# A Nanobody on the Helical Face of a RimJ/RimL-Family Acetyltransferase

## The target and its site

The target is a protein N-acetyltransferase of the RimJ/RimL family, from Bacillota; the chain used here may be one domain of it. Enzymes of this family transfer an acetyl group from acetyl-CoA to the amino terminus of a protein.

Target sequence: MDIRYRKVKKEDGYEWYTLLDSVWRVAYSEIFPKELFDARDYAREDRARGFTEEKFLGERKIAYVAECEEKIVGLMFGSLDSDYEYFKNDFADLVALYVYPEYQGMGIGTALRDIFVDWAKGKNSKQMVIGVLKDNTKARKVYESWGGKLSEYEHEFVQMNVGYPEVFYTFEI

The binder is a nanobody, a single antibody domain that reaches its target mainly through three loops, CDR1, CDR2 and CDR3. Residues are numbered sequentially along each chain.

Starting binder sequence: DVQLQASGGGSVQAGGSLRLSCVASQNIDNFFFMGWYRQVPGSQRERVALIADSFTYYAGSVEGRFTISRDNAKNSIYLQMNNLKPEDSAVYYCRADSFFEYWGQGTQVTVSS

The site is mostly helical, with strands and loops at its margins. Acidic Asp46 and Glu54 lie among basic Arg40, Arg47, Arg49 and Lys55, while Trp16, Phe56 and Phe77 offer greasy, aromatic surface. Both the structures and the binding outcomes below are computed, and no experiment has yet tested them.

## CDR1 and CDR3 meet the helices

The first variant carries F32L in CDR1, F55L in CDR2 and D97E in CDR3. The starting binder, which serves as the baseline, has no reliably modelled placement, so the old contacts of these residues cannot be stated. The binder bearing the three substitutions is predicted to stick to the target worse than the baseline, which is kept. The new model is equally unsettled, and contacts cannot explain the result.

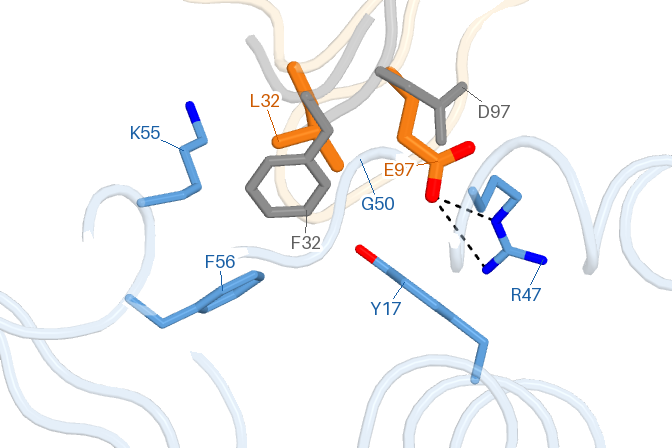
Close-up of F32L and D97E, with the old side chains gray, the new ones orange, and target residues Tyr17, Arg47, Gly50, Lys55 and Phe56 blue. The close-ups each come from a single predicted structure, whose polar contacts are dashed; the discussion ignores those that don't recur across predictions.

The next variant combines F32V in CDR1 with S98R and E101D in CDR3, again replacing residues whose contacts are unknown. Annotation for F32V, S98R and E101D: strongly affinity-enhancing, as predicted. All three are carried forward in a new baseline, now with a dependable modelled pose. Val32 nestles against Arg47, Gly50 and Phe56. Arg98 hydrogen-bonds Tyr17 through its backbone and the Lys55 backbone through its side chain, and lies along Phe77, despite the like charge of nearby Lys61. Asp101 forms a salt bridge with Arg40, and its backbone hydrogen-bonds Gln159. Complementary charge at Arg40 probably helps, but the gain belongs to the trio.

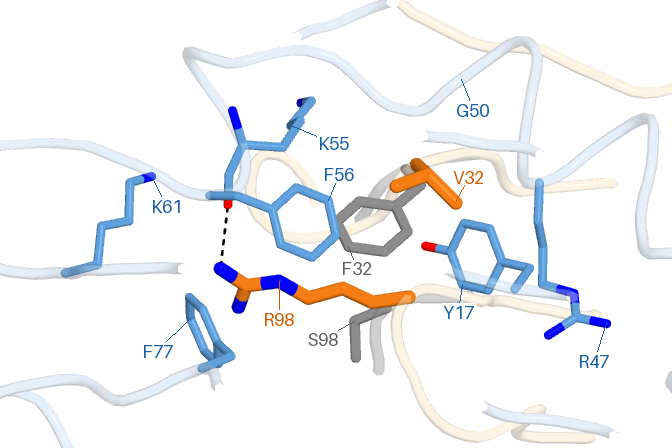
Close-up of F32V and S98R beside target residues Tyr17, Arg47, Gly50, Lys55, Phe56, Lys61 and Phe77.

## Around Arg47 and Lys55

F33P changes a CDR1 phenylalanine that rests against the target's Asp46 and Arg47. Consider this substitution alone: relative to the baseline, the predicted affinity of the binder is greatly lowered, so Phe33 stays. Pro33 only grazes Gly50, and the whole pose shifts. Binder Asp29 loses its backbone hydrogen bond to Lys55, and Val32 leaves Arg47 and Gly50; new contacts by Asp1, Phe31 and Asp97 do not make up for this in the prediction. The smaller proline side chain probably covers too little of the surface.

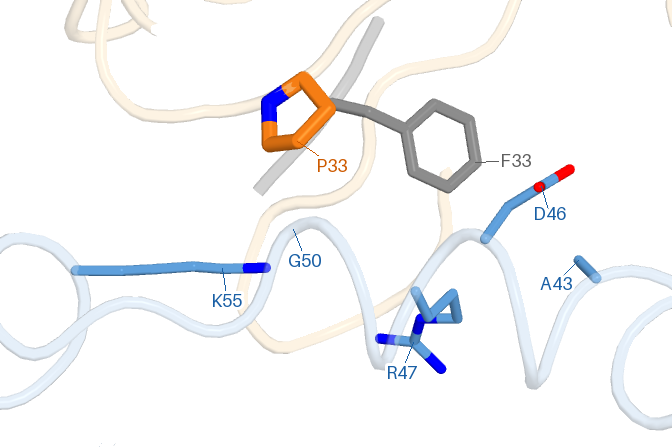
Close-up of F33P beside target residues Ala43, Asp46, Arg47, Gly50 and Lys55.

Another variant joins D29Y in CDR1 to R95Y and F100A in CDR3. Asp29 hydrogen-bonds Lys55 through its backbone, Arg95 sits near the like-charged Arg47, and Phe100 lies against Trp24 and Phe157. Mutation: D29Y, R95Y, F100A | predicted binding call: greatly weakened relative to the baseline. The baseline is retained. No trustworthy pose remains from which to read new contacts. Loss of the aromatic ring at 100 may contribute, though the variant does not isolate it.

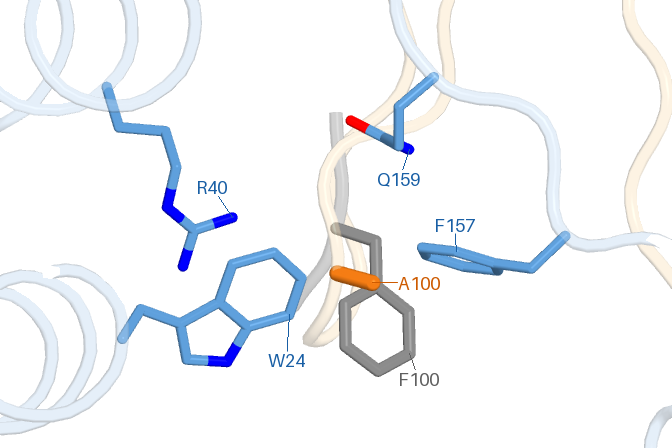
Close-up of F100A beside target residues Trp24, Arg40, Phe157 and Gln159.

D29L, D53S and R98T are then made together. Asp29 has its backbone bond to Lys55; Asp53, in CDR2, forms a salt bridge with Lys55 while lying near acidic Glu54; Arg98 bonds to Tyr17 and Lys55 and covers Phe77. Once these substitutions are made, the binder is expected to grip the target far more loosely than the baseline does, and none is adopted. The modelled placement is again unreliable. Serine cannot supply the negative charge that Asp53 offers Lys55, a plausible part of the loss.

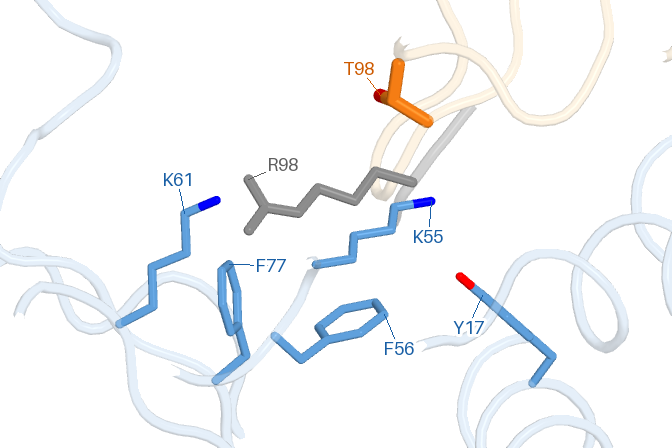
Close-up of R98T beside target residues Tyr17, Lys55, Phe56, Lys61 and Phe77.

## CDR2 beside Asp46 and Arg49

F33W, F55D and R95M span all three loops. Phe33 touches Asp46 and Arg47, Phe55 lies on Arg49, and Arg95 is close to Arg47. The binder bearing these substitutions is predicted to stick to the target far worse than the baseline, which remains in place. The model gives no dependable new contacts. Tryptophan may be too bulky at 33, but the three effects cannot be separated.

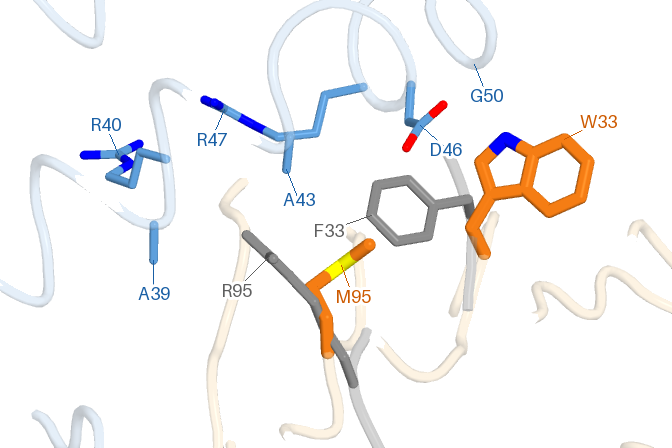
Close-up of F33W and R95M beside target residues Ala39, Arg40, Ala43, Asp46, Arg47 and Gly50.

The variant with L50A, S54V and R95H alters CDR2 twice and CDR3 once. Leu50 sits against Asp46, the Ser54 side chain hydrogen-bonds the Arg49 backbone, and Arg95 neighbors Arg47. Annotation for L50A, S54V and R95H: strongly affinity-reducing, by prediction. The baseline is unchanged. Ala50 and His95 keep no lasting contact, and Val54 just brushes Arg49. Phe55 gains Asp46, but Phe33 loses it, Tyr37 leaves Tyr42, and the Phe99 backbone gives up Arg40. Alanine is probably too small to fill leucine's place.

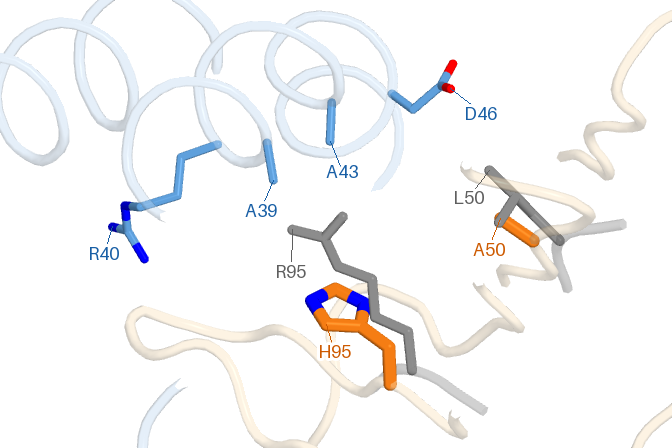
Close-up of L50A and R95H beside target residues Ala39, Arg40, Ala43 and Asp46.

Q26K in CDR1, F55Y in CDR2 and R95P in CDR3 form the next set. Gln26 lightly meets Asp83, Phe55 covers Arg49, and Arg95 lies near Arg47. Consider the three together: relative to the baseline, the predicted affinity for the target is greatly lowered, and the older residues are kept. Yet Lys26 rests more firmly on Asp83, Tyr55 still covers Arg49, and Tyr37, Asp101 and Trp103 gain contacts with Asp46, Arg47 and Ala39. Only Pro95 is left without a partner. These contacts do not explain so large a loss.

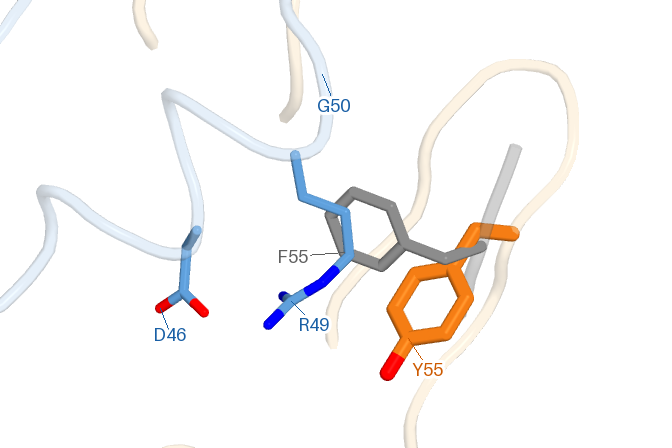
Close-up of F55Y beside target residues Asp46, Arg49 and Gly50.

F55K tests the same CDR2 position alone, where phenylalanine lies over Arg49. Mutation: F55K | predicted binding call: weakened relative to the baseline. Phe55 therefore stays. Lys55 of the binder holds no steady contact, although Phe33 gains Ala43. A positive side chain probably suits the neighborhood of positive Arg49 poorly.

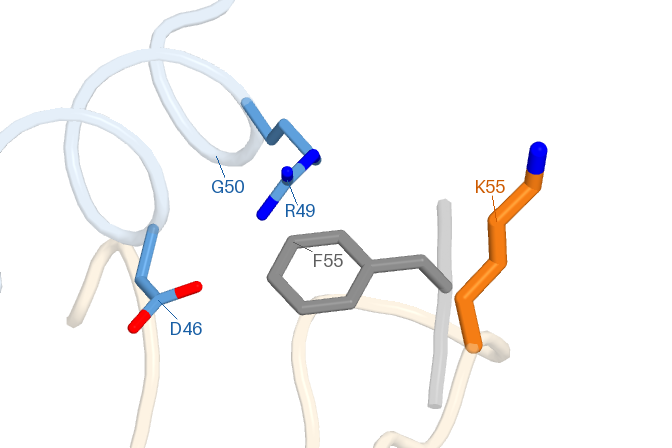
Close-up of F55K beside target residues Asp46, Arg49 and Gly50.

## The hydrophobic center of CDR3

F100P replaces the CDR3 phenylalanine that rests on Trp24 and Phe157. Once it is made, the binder is expected to grip the target far more loosely than the baseline does, so Phe100 is retained. Pro100 still reaches both aromatic residues. Elsewhere, Gln39 and Arg45 gain Glu35 and Arg98 gains Asp83, while Val32 loses Arg47, Phe33 loses Asp46 and the Arg98 backbone loses Tyr17. Proline's lack of an aromatic ring may weaken the packing here.

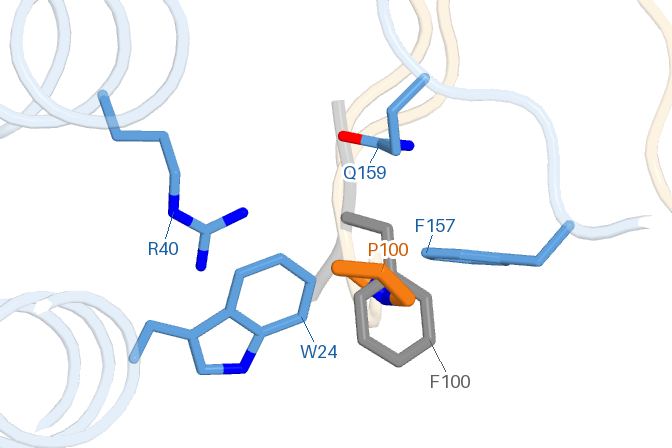
Close-up of F100P beside target residues Trp24, Arg40, Phe157 and Gln159.

F99L changes the neighboring phenylalanine, which lies among Trp16, Phe56, Phe77, Val95 and Ala96 and hydrogen-bonds Arg40 through its backbone. The binder bearing F99L is predicted to stick to the target far better than the baseline, and the substitution joins the new baseline. Leu99 touches Trp16, Leu20, Phe77 and Ala96. The Arg40 bond is no longer seen, but Val32 gains Lys55, Arg45 gains Asn161 and Arg98 gains Phe56. The smaller, still greasy leucine probably fits this hydrophobic patch better.

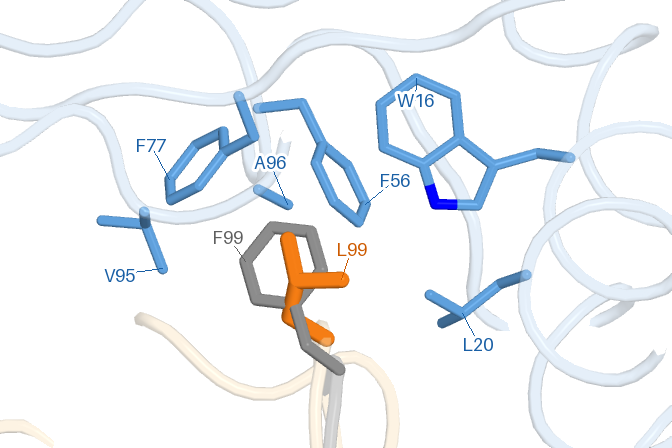
Close-up of F99L beside target residues Trp16, Leu20, Phe56, Phe77, Val95 and Ala96.

## From Lys55 to Arg40

F31Q alters a CDR1 phenylalanine whose backbone hydrogen-bonds Lys55. Annotation for F31Q: strongly affinity-reducing, as predicted. Phe31 remains in the baseline. The new model has no reliable placement, and the old contact, made by backbone alone, does not show why the side chain matters so much.

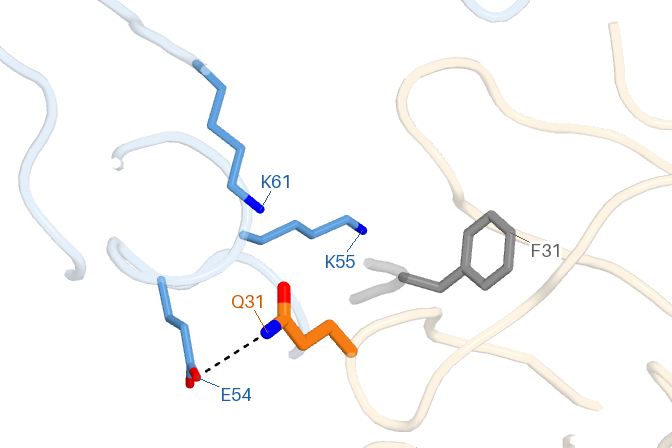
Close-up of F31Q beside target residues Glu54, Lys55 and Lys61.

L50I and D53Y in CDR2 are paired with D101W in CDR3. Leu50 rests on Asp46, Asp53 forms its salt bridge with Lys55, and Asp101 forms one with Arg40 besides its backbone bond to Gln159. Consider this combination: relative to the baseline, the predicted affinity is greatly lowered, and all three older residues stay. No dependable pose shows replacement contacts. Removing two negative charges that face basic residues is a likely contributor, though their shares are unknown.

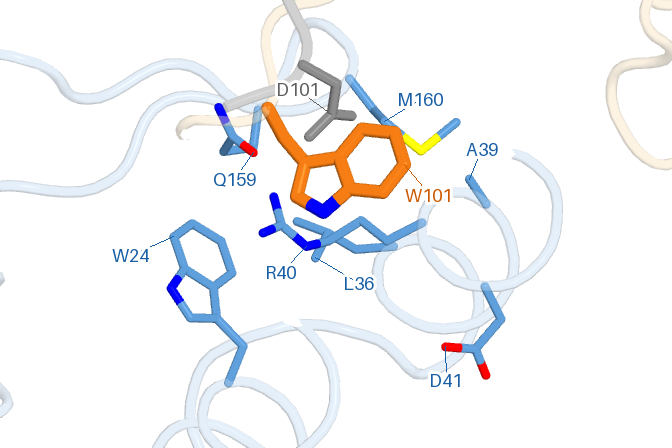
Close-up of D101W, with the variant laid onto the earlier design's pose, beside target residues Trp24, Leu36, Ala39, Arg40, Asp41, Gln159 and Met160.

S54G trims a CDR2 serine that now only skims Arg49. Mutation: S54G | predicted binding call: about unchanged relative to the baseline. Ser54 is kept. Gly54 makes no steady contact, and so little is lost that a near-neutral result is plausible.

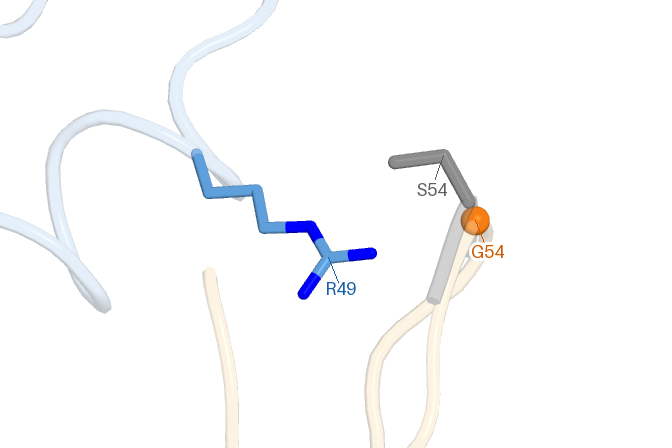
Close-up of S54G beside target residue Arg49.

## CDR1 and CDR3 side chains in concert

F33V, D53E and R98K touch each loop once. Phe33 rests on Asp46 and Arg47; Asp53 pairs with Lys55; Arg98 bonds to Tyr17 and Lys55 and covers Phe56 and Phe77. Once these are made, the binder is expected to grip the target about as tightly as the baseline does, which is left as it was. Val33 keeps Arg47 but not Asp46, Glu53 keeps the salt bridge, and Lys98 keeps all of arginine's contacts. The Arg95 side chain also gains the Ala39 backbone. Preserved charge at 53 and 98 probably helps explain the even result.

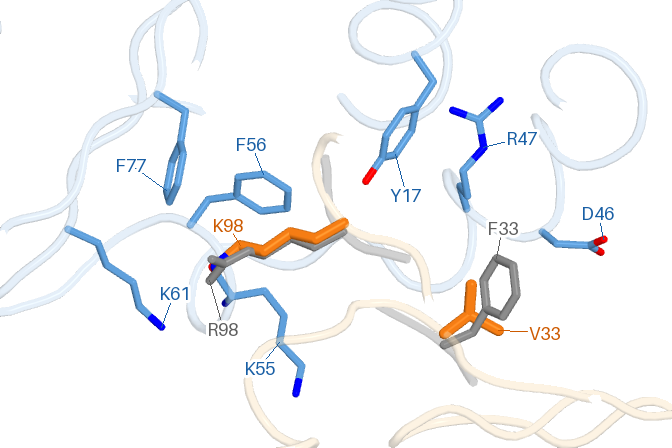
Close-up of F33V and R98K beside target residues Tyr17, Asp46, Arg47, Lys55, Phe56, Lys61 and Phe77.

V32T, S54W and L99F come together in another variant. Val32 rests on Arg47, Gly50, Lys55 and Phe56; Ser54 skims Arg49; Leu99 meets Trp16, Leu20, Phe77 and Ala96. The binder bearing them is predicted to stick to the target far worse than the baseline, so none is carried forward. Thr32 loses Arg47. Trp54 gains a side-chain hydrogen bond to the Arg49 backbone and touches Gly50 and Thr52. Phe99 meets Phe56, Phe77 and Val95 but gives up Trp16, Leu20 and Ala96. The larger ring at 99 may again fit less well, though the variant does not isolate it.

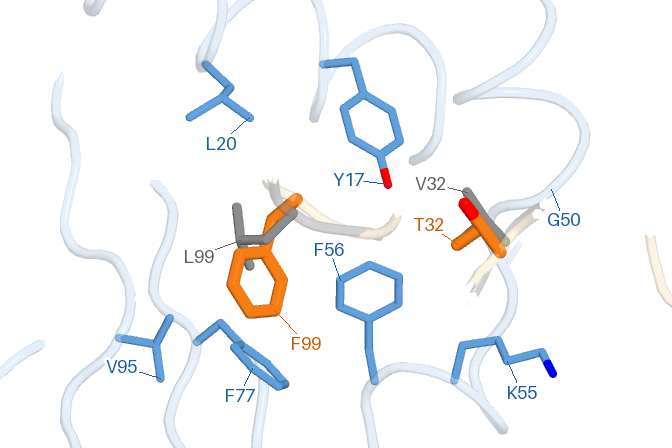
Close-up of V32T and L99F beside target residues Tyr17, Leu20, Gly50, Lys55, Phe56, Phe77 and Val95.

R98L removes the charge from the CDR3 arginine that bonds to Tyr17 and Lys55, covers Phe56 and Phe77, and sits near Lys61. Annotation for R98L: roughly affinity-neutral, by prediction. Arg98 stays in the baseline. Leu98 keeps the backbone bond to Tyr17 and the contact with Phe56, but loses Phe77 and the bond to the Lys55 backbone. Relief from the like charge of Lys61 may offset those losses.

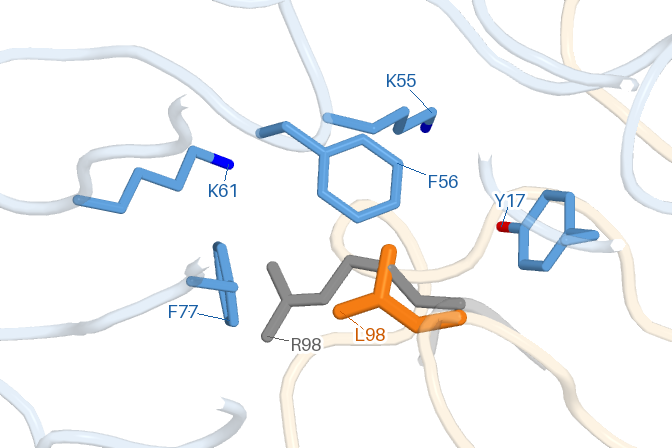
Close-up of R98L beside target residues Tyr17, Lys55, Phe56, Lys61 and Phe77.

## The best design

The best predicted binder carries F32V, S98R, F99L and E101D, and its modelled affinity is far better than that of the starting binder.

Final binder sequence: DVQLQASGGGSVQAGGSLRLSCVASQNIDNFVFMGWYRQVPGSQRERVALIADSFTYYAGSVEGRFTISRDNAKNSIYLQMNNLKPEDSAVYYCRADRLFDYWGQGTQVTVSS

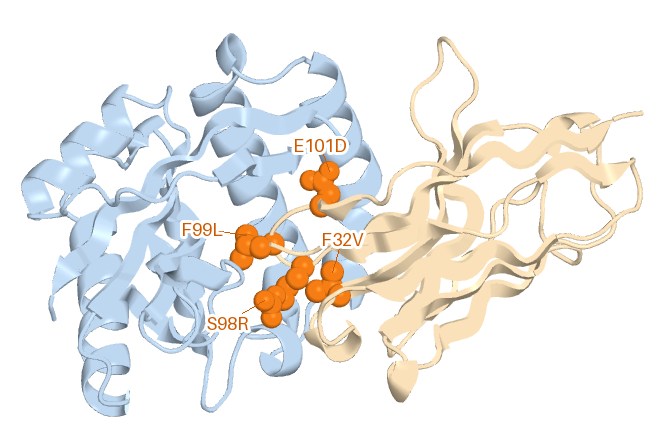
The whole final complex, with the target pale blue, the binder pale orange, and the side chains that differ from the start shown as orange spheres.

## What this target wants from a binder

The predictions favor a greasy CDR3 center flanked by well-placed charge. At 99, leucine is preferred to phenylalanine: the single substitution gives a large gain, and the reversal appears in a losing combination. At 100, phenylalanine is the safer choice, since proline alone is costly and alanine fails in company.

Acidic residues suit 53, facing Lys55, and 101, facing Arg40. Glutamate appears tolerable at 53, while the evidence against uncharged residues at either position comes only from combinations. Position 98 is more forgiving: leucine alone and lysine in a combination are both near neutral, so a positive charge is not essential there.

In CDR1, the predictions favor phenylalanine at 31 over glutamine. Position 33 favors a hydrophobic side chain; valine is tolerated in a combination, proline is best avoided, and tryptophan is doubtful. Valine at 32 belongs to the successful trio, but its own share is unknown. In CDR2, phenylalanine at 55 is favored over lysine beside Arg49, and leucine at 50 is a prudent choice, though its alternatives were never isolated. Position 54 accepts glycine and seems to carry little of the interface.

Arg95 deserves caution. It lies near like-charged Arg47, yet every replacement tried there sits in a losing combination, so whether it helps or is merely tolerated remains open.